Reshaping a minibinder against olivetolic acid cyclase

An aspartate sits beside a patch of valine, phenylalanine and tyrosine on the helical surface of olivetolic acid cyclase from Cannabis sativa. That surface is the target site for a 94-residue minibinder, which faces it with helices 1 and 4. Every structure and every effect on binding described here is a computed prediction, not a measurement.

Target sequence: MAVKHLIVLKFKDEITEAQKEEFFKTYVNLVNIIPAMKDVYWGKDVTQKNKEEGYTHIVEVTFESVETIQDYIIHPAHVGFGDVYRSFWEKLLIFDYTPRK

Starting binder: GRKEIIRHIQAYLGVLLSLLPTMEGYEKELATATRLLKMANDKNITDKEVEEVKKEFVAILKKAKREHPSSLAIRRFTKFAVKALYGIEDDDDN

Each mutant is compared with the parent sequence, meaning the best design so far. All substitutions are in the binder.

Q: Leu72, in binder helix 4, rests against target Phe88. Does p.Leu72Phe undermine what the parent sequence already does well?

A: Yes, predicted binding falls sharply. The new ring still meets target Phe88 and also reaches target Gln19. Binder Ala73 trades target Tyr85 for Glu22, while binder Leu19 and Thr22 lose target Glu22 and Lys25. The larger side chain may shift how both helices sit. Leucine stays.

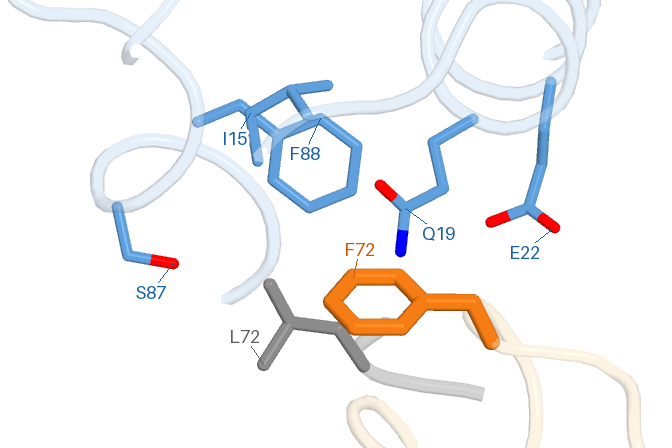
Position 72 in p.Leu72Phe, with the old side chain gray, the new one orange, and target residues including Gln19, Glu22 and Phe88 blue. In every panel, a dashed line is a polar contact in that particular model; the discussion ignores those that don't recur across predictions.

Q: Ser18, in binder helix 1, touches target Thr26 and Asn29, with a backbone hydrogen bond to the latter. After p.Ser18Leu, does the binder bind more or less avidly?

A: Much less avidly, the prediction suggests. The mutant cannot be placed reliably on the target, so its contacts are unknown. Leucine is plausibly too bulky for a spot where the two backbones come so close, and it is discarded.

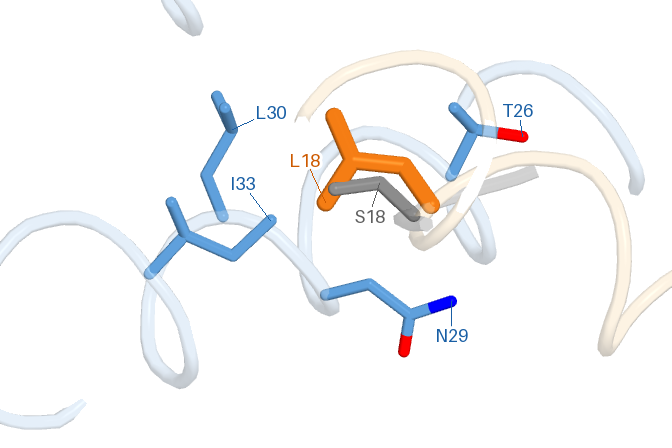
The p.Ser18Leu substitution beside target Thr26, Asn29, Leu30 and Ile33.

Q: In binder helix 1, Gln10 grazes target Pro76 and Ala11 lies against it. Is p.Gln10Trp/p.Ala11Asn a gain-of-affinity pair?

A: No, it reduces predicted affinity. The tryptophan reaches target Ile33, His75 and Pro76, and the asparagine keeps the proline contact. These added contacts do not explain the loss. Partly burying a polar amide could be costly, but the two effects cannot be separated. Neither substitution is kept.

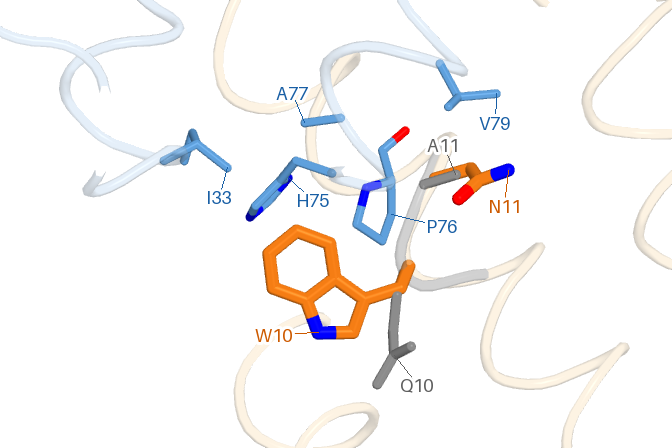
The p.Gln10Trp/p.Ala11Asn pair near target Ile33, His75 and Pro76.

Q: Binder Ala11 touches target Pro76, and farther along helix 1, binder Leu19 touches target Glu22. Were the binder to carry p.Ala11Leu/p.Leu19Asn, how would it fare?

A: It is predicted to fare far worse than the parent sequence, which stands. No trustworthy arrangement of the complex emerges. Crowding at position 11, loss of nonpolar surface at position 19, or both could be responsible.

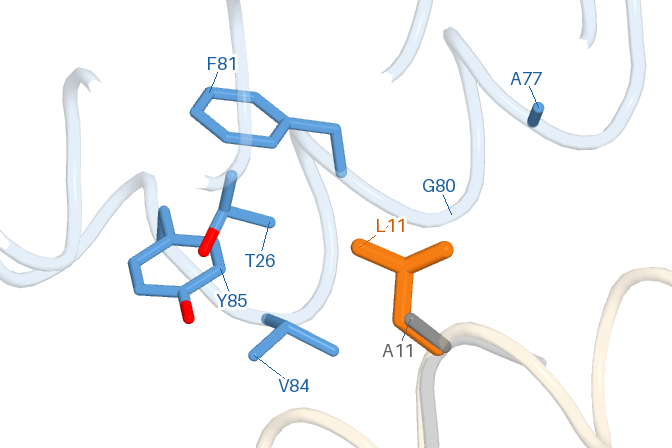
The p.Ala11Leu substitution, with the old binder laid onto the new pose, near target Ala77, Gly80, Phe81 and Val84.

Q: Binder Leu72 leans on the ring of target Phe88. Is p.Leu72Ile best categorised as affinity-enhancing, affinity-reducing or affinity-neutral?

A: Probably affinity-reducing, though the prediction leaves some doubt. Isoleucine keeps the Phe88 contact. Binder Arg7 gains a hydrogen bond to the backbone of target Ile74 and binder Val15 reaches target Val84, but binder Phe80 loses target Asp83. A side chain that branches next to the backbone may suit this helical position less well. Leucine is retained.

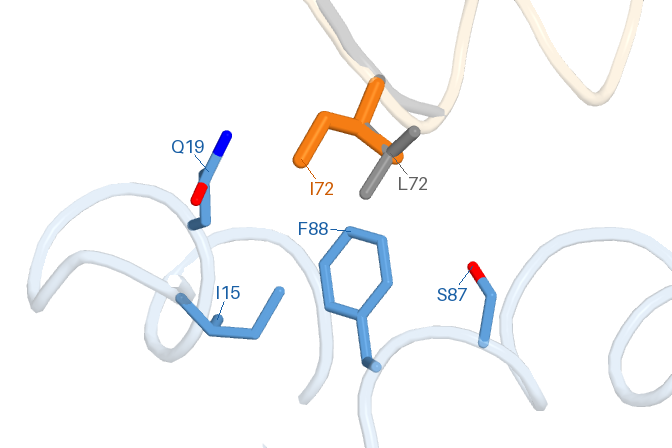
The p.Leu72Ile substitution among target Ile15, Gln19, Ser87 and Phe88.

Q: Arg7, in binder helix 1, only brushes target Pro76. Does p.Arg7Leu undermine the parent sequence's hold on the target?

A: Probably yes, as computed. Leucine is just as marginal a neighbor of the proline. Elsewhere some contacts form and others lapse, including binder Tyr12's packing against target Asp83 and binder Val15's against target Phe81. Nothing at position 7 itself explains the result, and arginine remains.

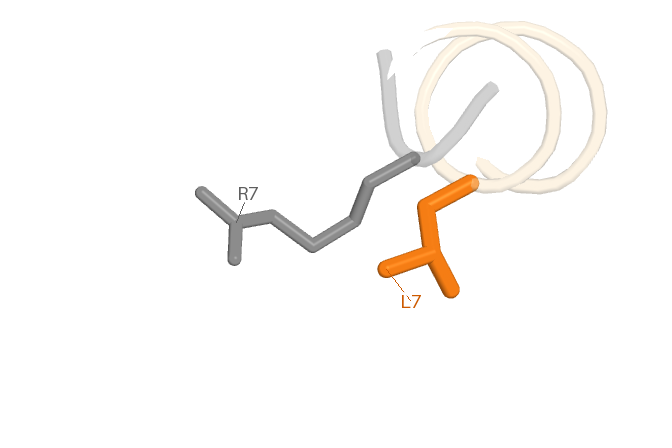
The p.Arg7Leu substitution, with no target residue close enough to be drawn.

Q: Binder Ser18 sits against target Thr26 and Asn29. After p.Ser18Ala, does the binder bind more or less avidly?

A: More avidly, according to the prediction. Alanine preserves both contacts and the backbone hydrogen bond to Asn29, and it also touches target Leu30. Taken with the leucine mutant, this suggests a tight space that suits a small nonpolar group. Alanine's preference for helices may help too. This mutant becomes the parent sequence.

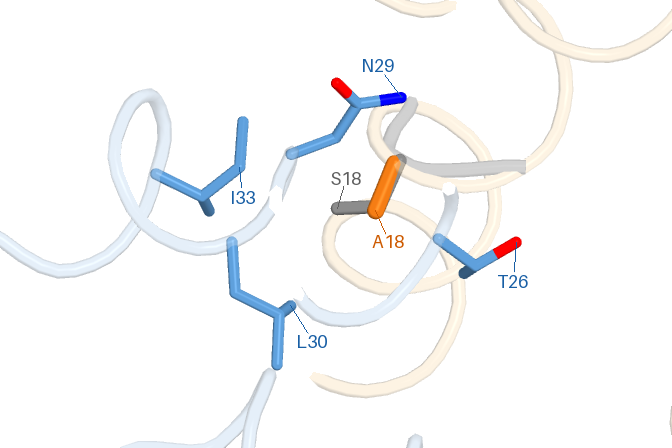
The p.Ser18Ala substitution facing target Thr26, Asn29, Leu30 and Ile33.

Q: Phe80, in binder helix 4, lies against target Asp83. Is p.Phe80Leu a gain-of-affinity substitution?

A: Yes, predicted affinity improves. Leucine touches target Val84 as well as Asp83, and binder Val15 now reaches that valine too. Binder Arg76 gives up its hydrogen bonds to target Ser87 and the Val84 backbone. The smaller side chain may let nonpolar groups gather more closely around the valine, outweighing those bonds. Leu80 joins Ala18 in the parent sequence.

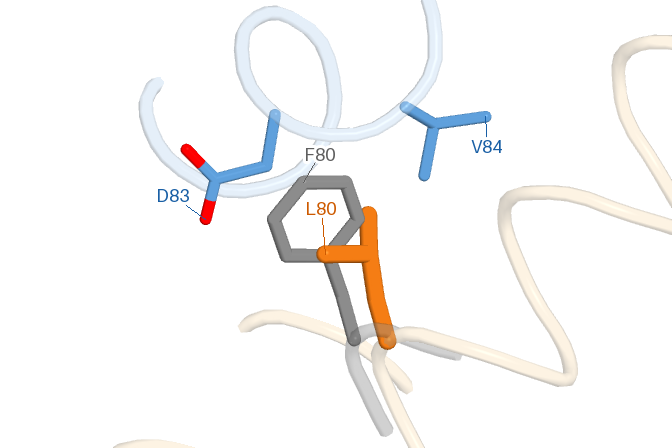
The p.Phe80Leu substitution beside target Asp83 and Val84.

Q: Leu19, in binder helix 1, contacts target Glu22. Were the binder to carry p.Leu19Gln, how would it fare?

A: Slightly worse than the parent sequence, by prediction. Glutamine forms a hydrogen bond to target Tyr85, but binder Tyr12, Leu17 and Leu72 lose their packing against target Asp83, Ile33 and Phe88, respectively. An amide must shed water to make such a bond, so the net return may be too small to cover the looser fit. Leucine stays.

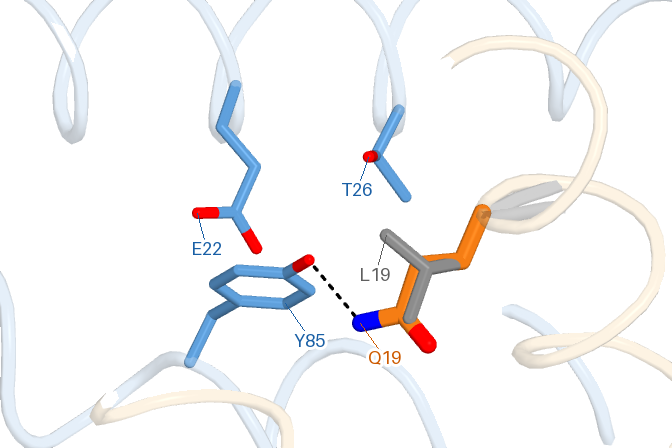
The p.Leu19Gln substitution near target Glu22, Thr26 and Tyr85.

Q: Binder Ala11 touches target Pro76. Binder Arg76, in helix 4, hydrogen-bonds to the backbone of target Asp83 and lies along target Val84. Which category fits p.Ala11Trp/p.Arg76Ala: affinity-enhancing, affinity-reducing or affinity-neutral?

A: Affinity-reducing, as modelled. Tryptophan covers target Pro76 and Val79, while the new alanine loses the hydrogen bond and hardly reaches Val84. Binder Tyr12 exchanges target Gly80 for Val84. Either added bulk on helix 1 or lost reach from helix 4 could account for the decline, and the pair is dropped.

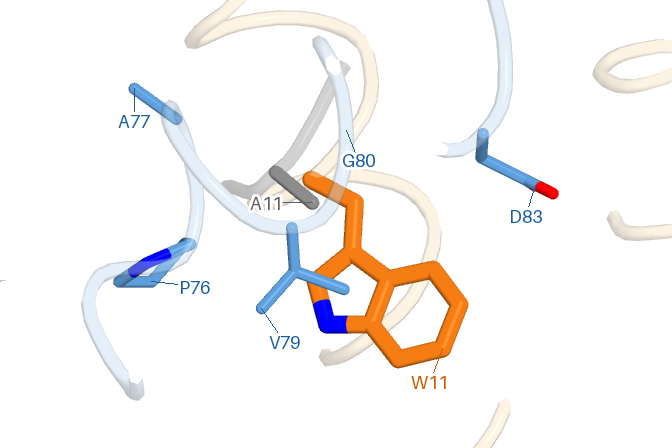
The p.Ala11Trp substitution near target Pro76, Val79 and Gly80.

Q: Leu17 in binder helix 1 meets target Ile33, and Phe77 in binder helix 4 meets target Val84. Does p.Leu17Val/p.Phe77Leu undermine what the parent sequence does well?

A: No, it builds on it, with better predicted binding. Both smaller side chains keep their partners, although binder Ala18 no longer touches target Leu30. The contacts offer no clear explanation. Less bulk may ease the fit, but neither substitution can be credited alone. Both enter the parent sequence.

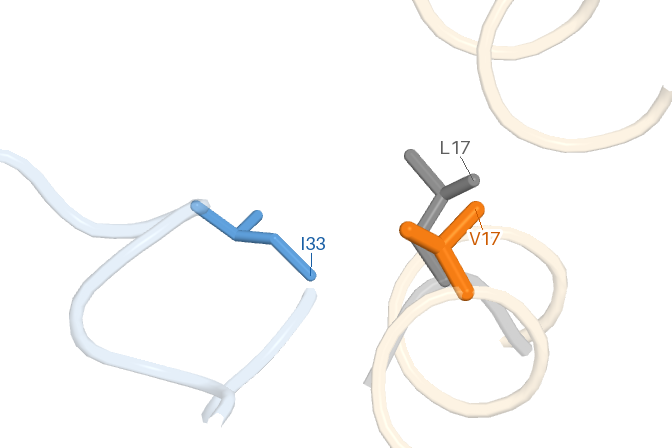
The p.Leu17Val substitution next to target Ile33.

Q: Tyr12, in binder helix 1, lies over target Gly80 and Asp83 and hydrogen-bonds to the aspartate. After p.Tyr12His, does the binder bind more or less avidly?

A: Apparently neither, as predicted binding looks unchanged. The shorter histidine makes only glancing contact with Asp83 and lacks the hydrogen bond. The tyrosine's interactions may therefore add little overall, perhaps because water can satisfy the aspartate equally well. The parent sequence keeps tyrosine.

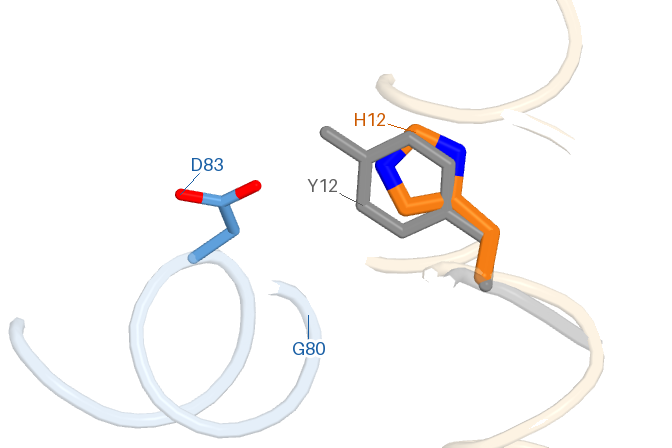
The p.Tyr12His substitution beside target Gly80 and Asp83.

Q: Binder Arg76 hydrogen-bonds to the backbone of target Asp83 and touches target Val84. Is p.Arg76Pro a gain-of-affinity substitution?

A: No, computed affinity is about the same. The proline meets target Phe88 instead. Binder Ser71 gains a hydrogen bond to target Glu22, and binder Leu72 reaches target Ile15 and Gln19, while binder Val15 loses target Val84. Proline often distorts a helix, and here the gains and losses seem to cancel. Arginine is retained.

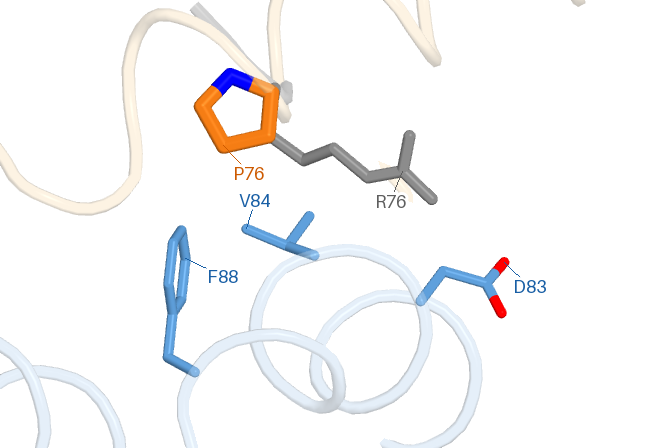
The p.Arg76Pro substitution near target Asp83, Val84 and Phe88.

Q: In the current parent sequence, binder Arg7 hydrogen-bonds to the backbone of target Ile74. Were the binder to carry p.Arg7Ile, how would it fare?

A: It is expected to be on par with the parent sequence. Isoleucine loses the bond and merely skims target Pro76, which suggests that this peripheral hydrogen bond is worth little. The substitution is not carried forward.

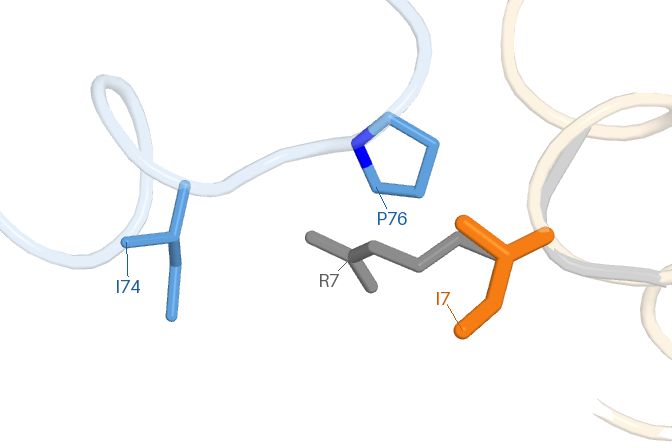
The p.Arg7Ile substitution near target Ile74 and Pro76.

The best design overall carries p.Leu17Val/p.Ser18Ala/p.Phe77Leu/p.Phe80Leu. It is predicted to bind far better than the starting binder, and its interface is modelled with confidence.

Final binder: GRKEIIRHIQAYLGVLVALLPTMEGYEKELATATRLLKMANDKNITDKEVEEVKKEFVAILKKAKREHPSSLAIRRLTKLAVKALYGIEDDDDN

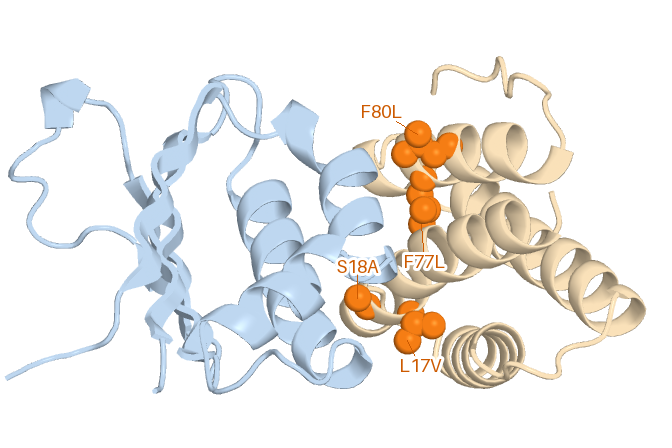
The whole final complex, with the target pale blue, the binder pale orange, and the side chains that differ from the start as orange spheres.

The predictions favor a binder that meets this target with compact nonpolar side chains. At the center, binder Val15, Leu77 and Leu80 gather around target Val84, with leucine preferred to phenylalanine at position 80. Binder position 18 does best with alanine against target Thr26 and Asn29, and position 72 with leucine against target Phe88. Binder Val17, facing target Ile33, is supported only in combination with Leu77. Leucine has a slight edge over glutamine at binder position 19. Binder Val15, Thr22 and Ala73 also line the interface, but their preferences are untested.

The predictions argue most strongly against added bulk at binder positions 18 and 72. They also support leaving binder Ala11 small beside target Pro76, although every larger residue tried there comes with a second substitution. The hydrogen bonds from binder Arg7, Tyr12 and Arg76 each look dispensable in at least one mutant, so a close nonpolar fit appears to matter more to predicted binding than extra polar contacts.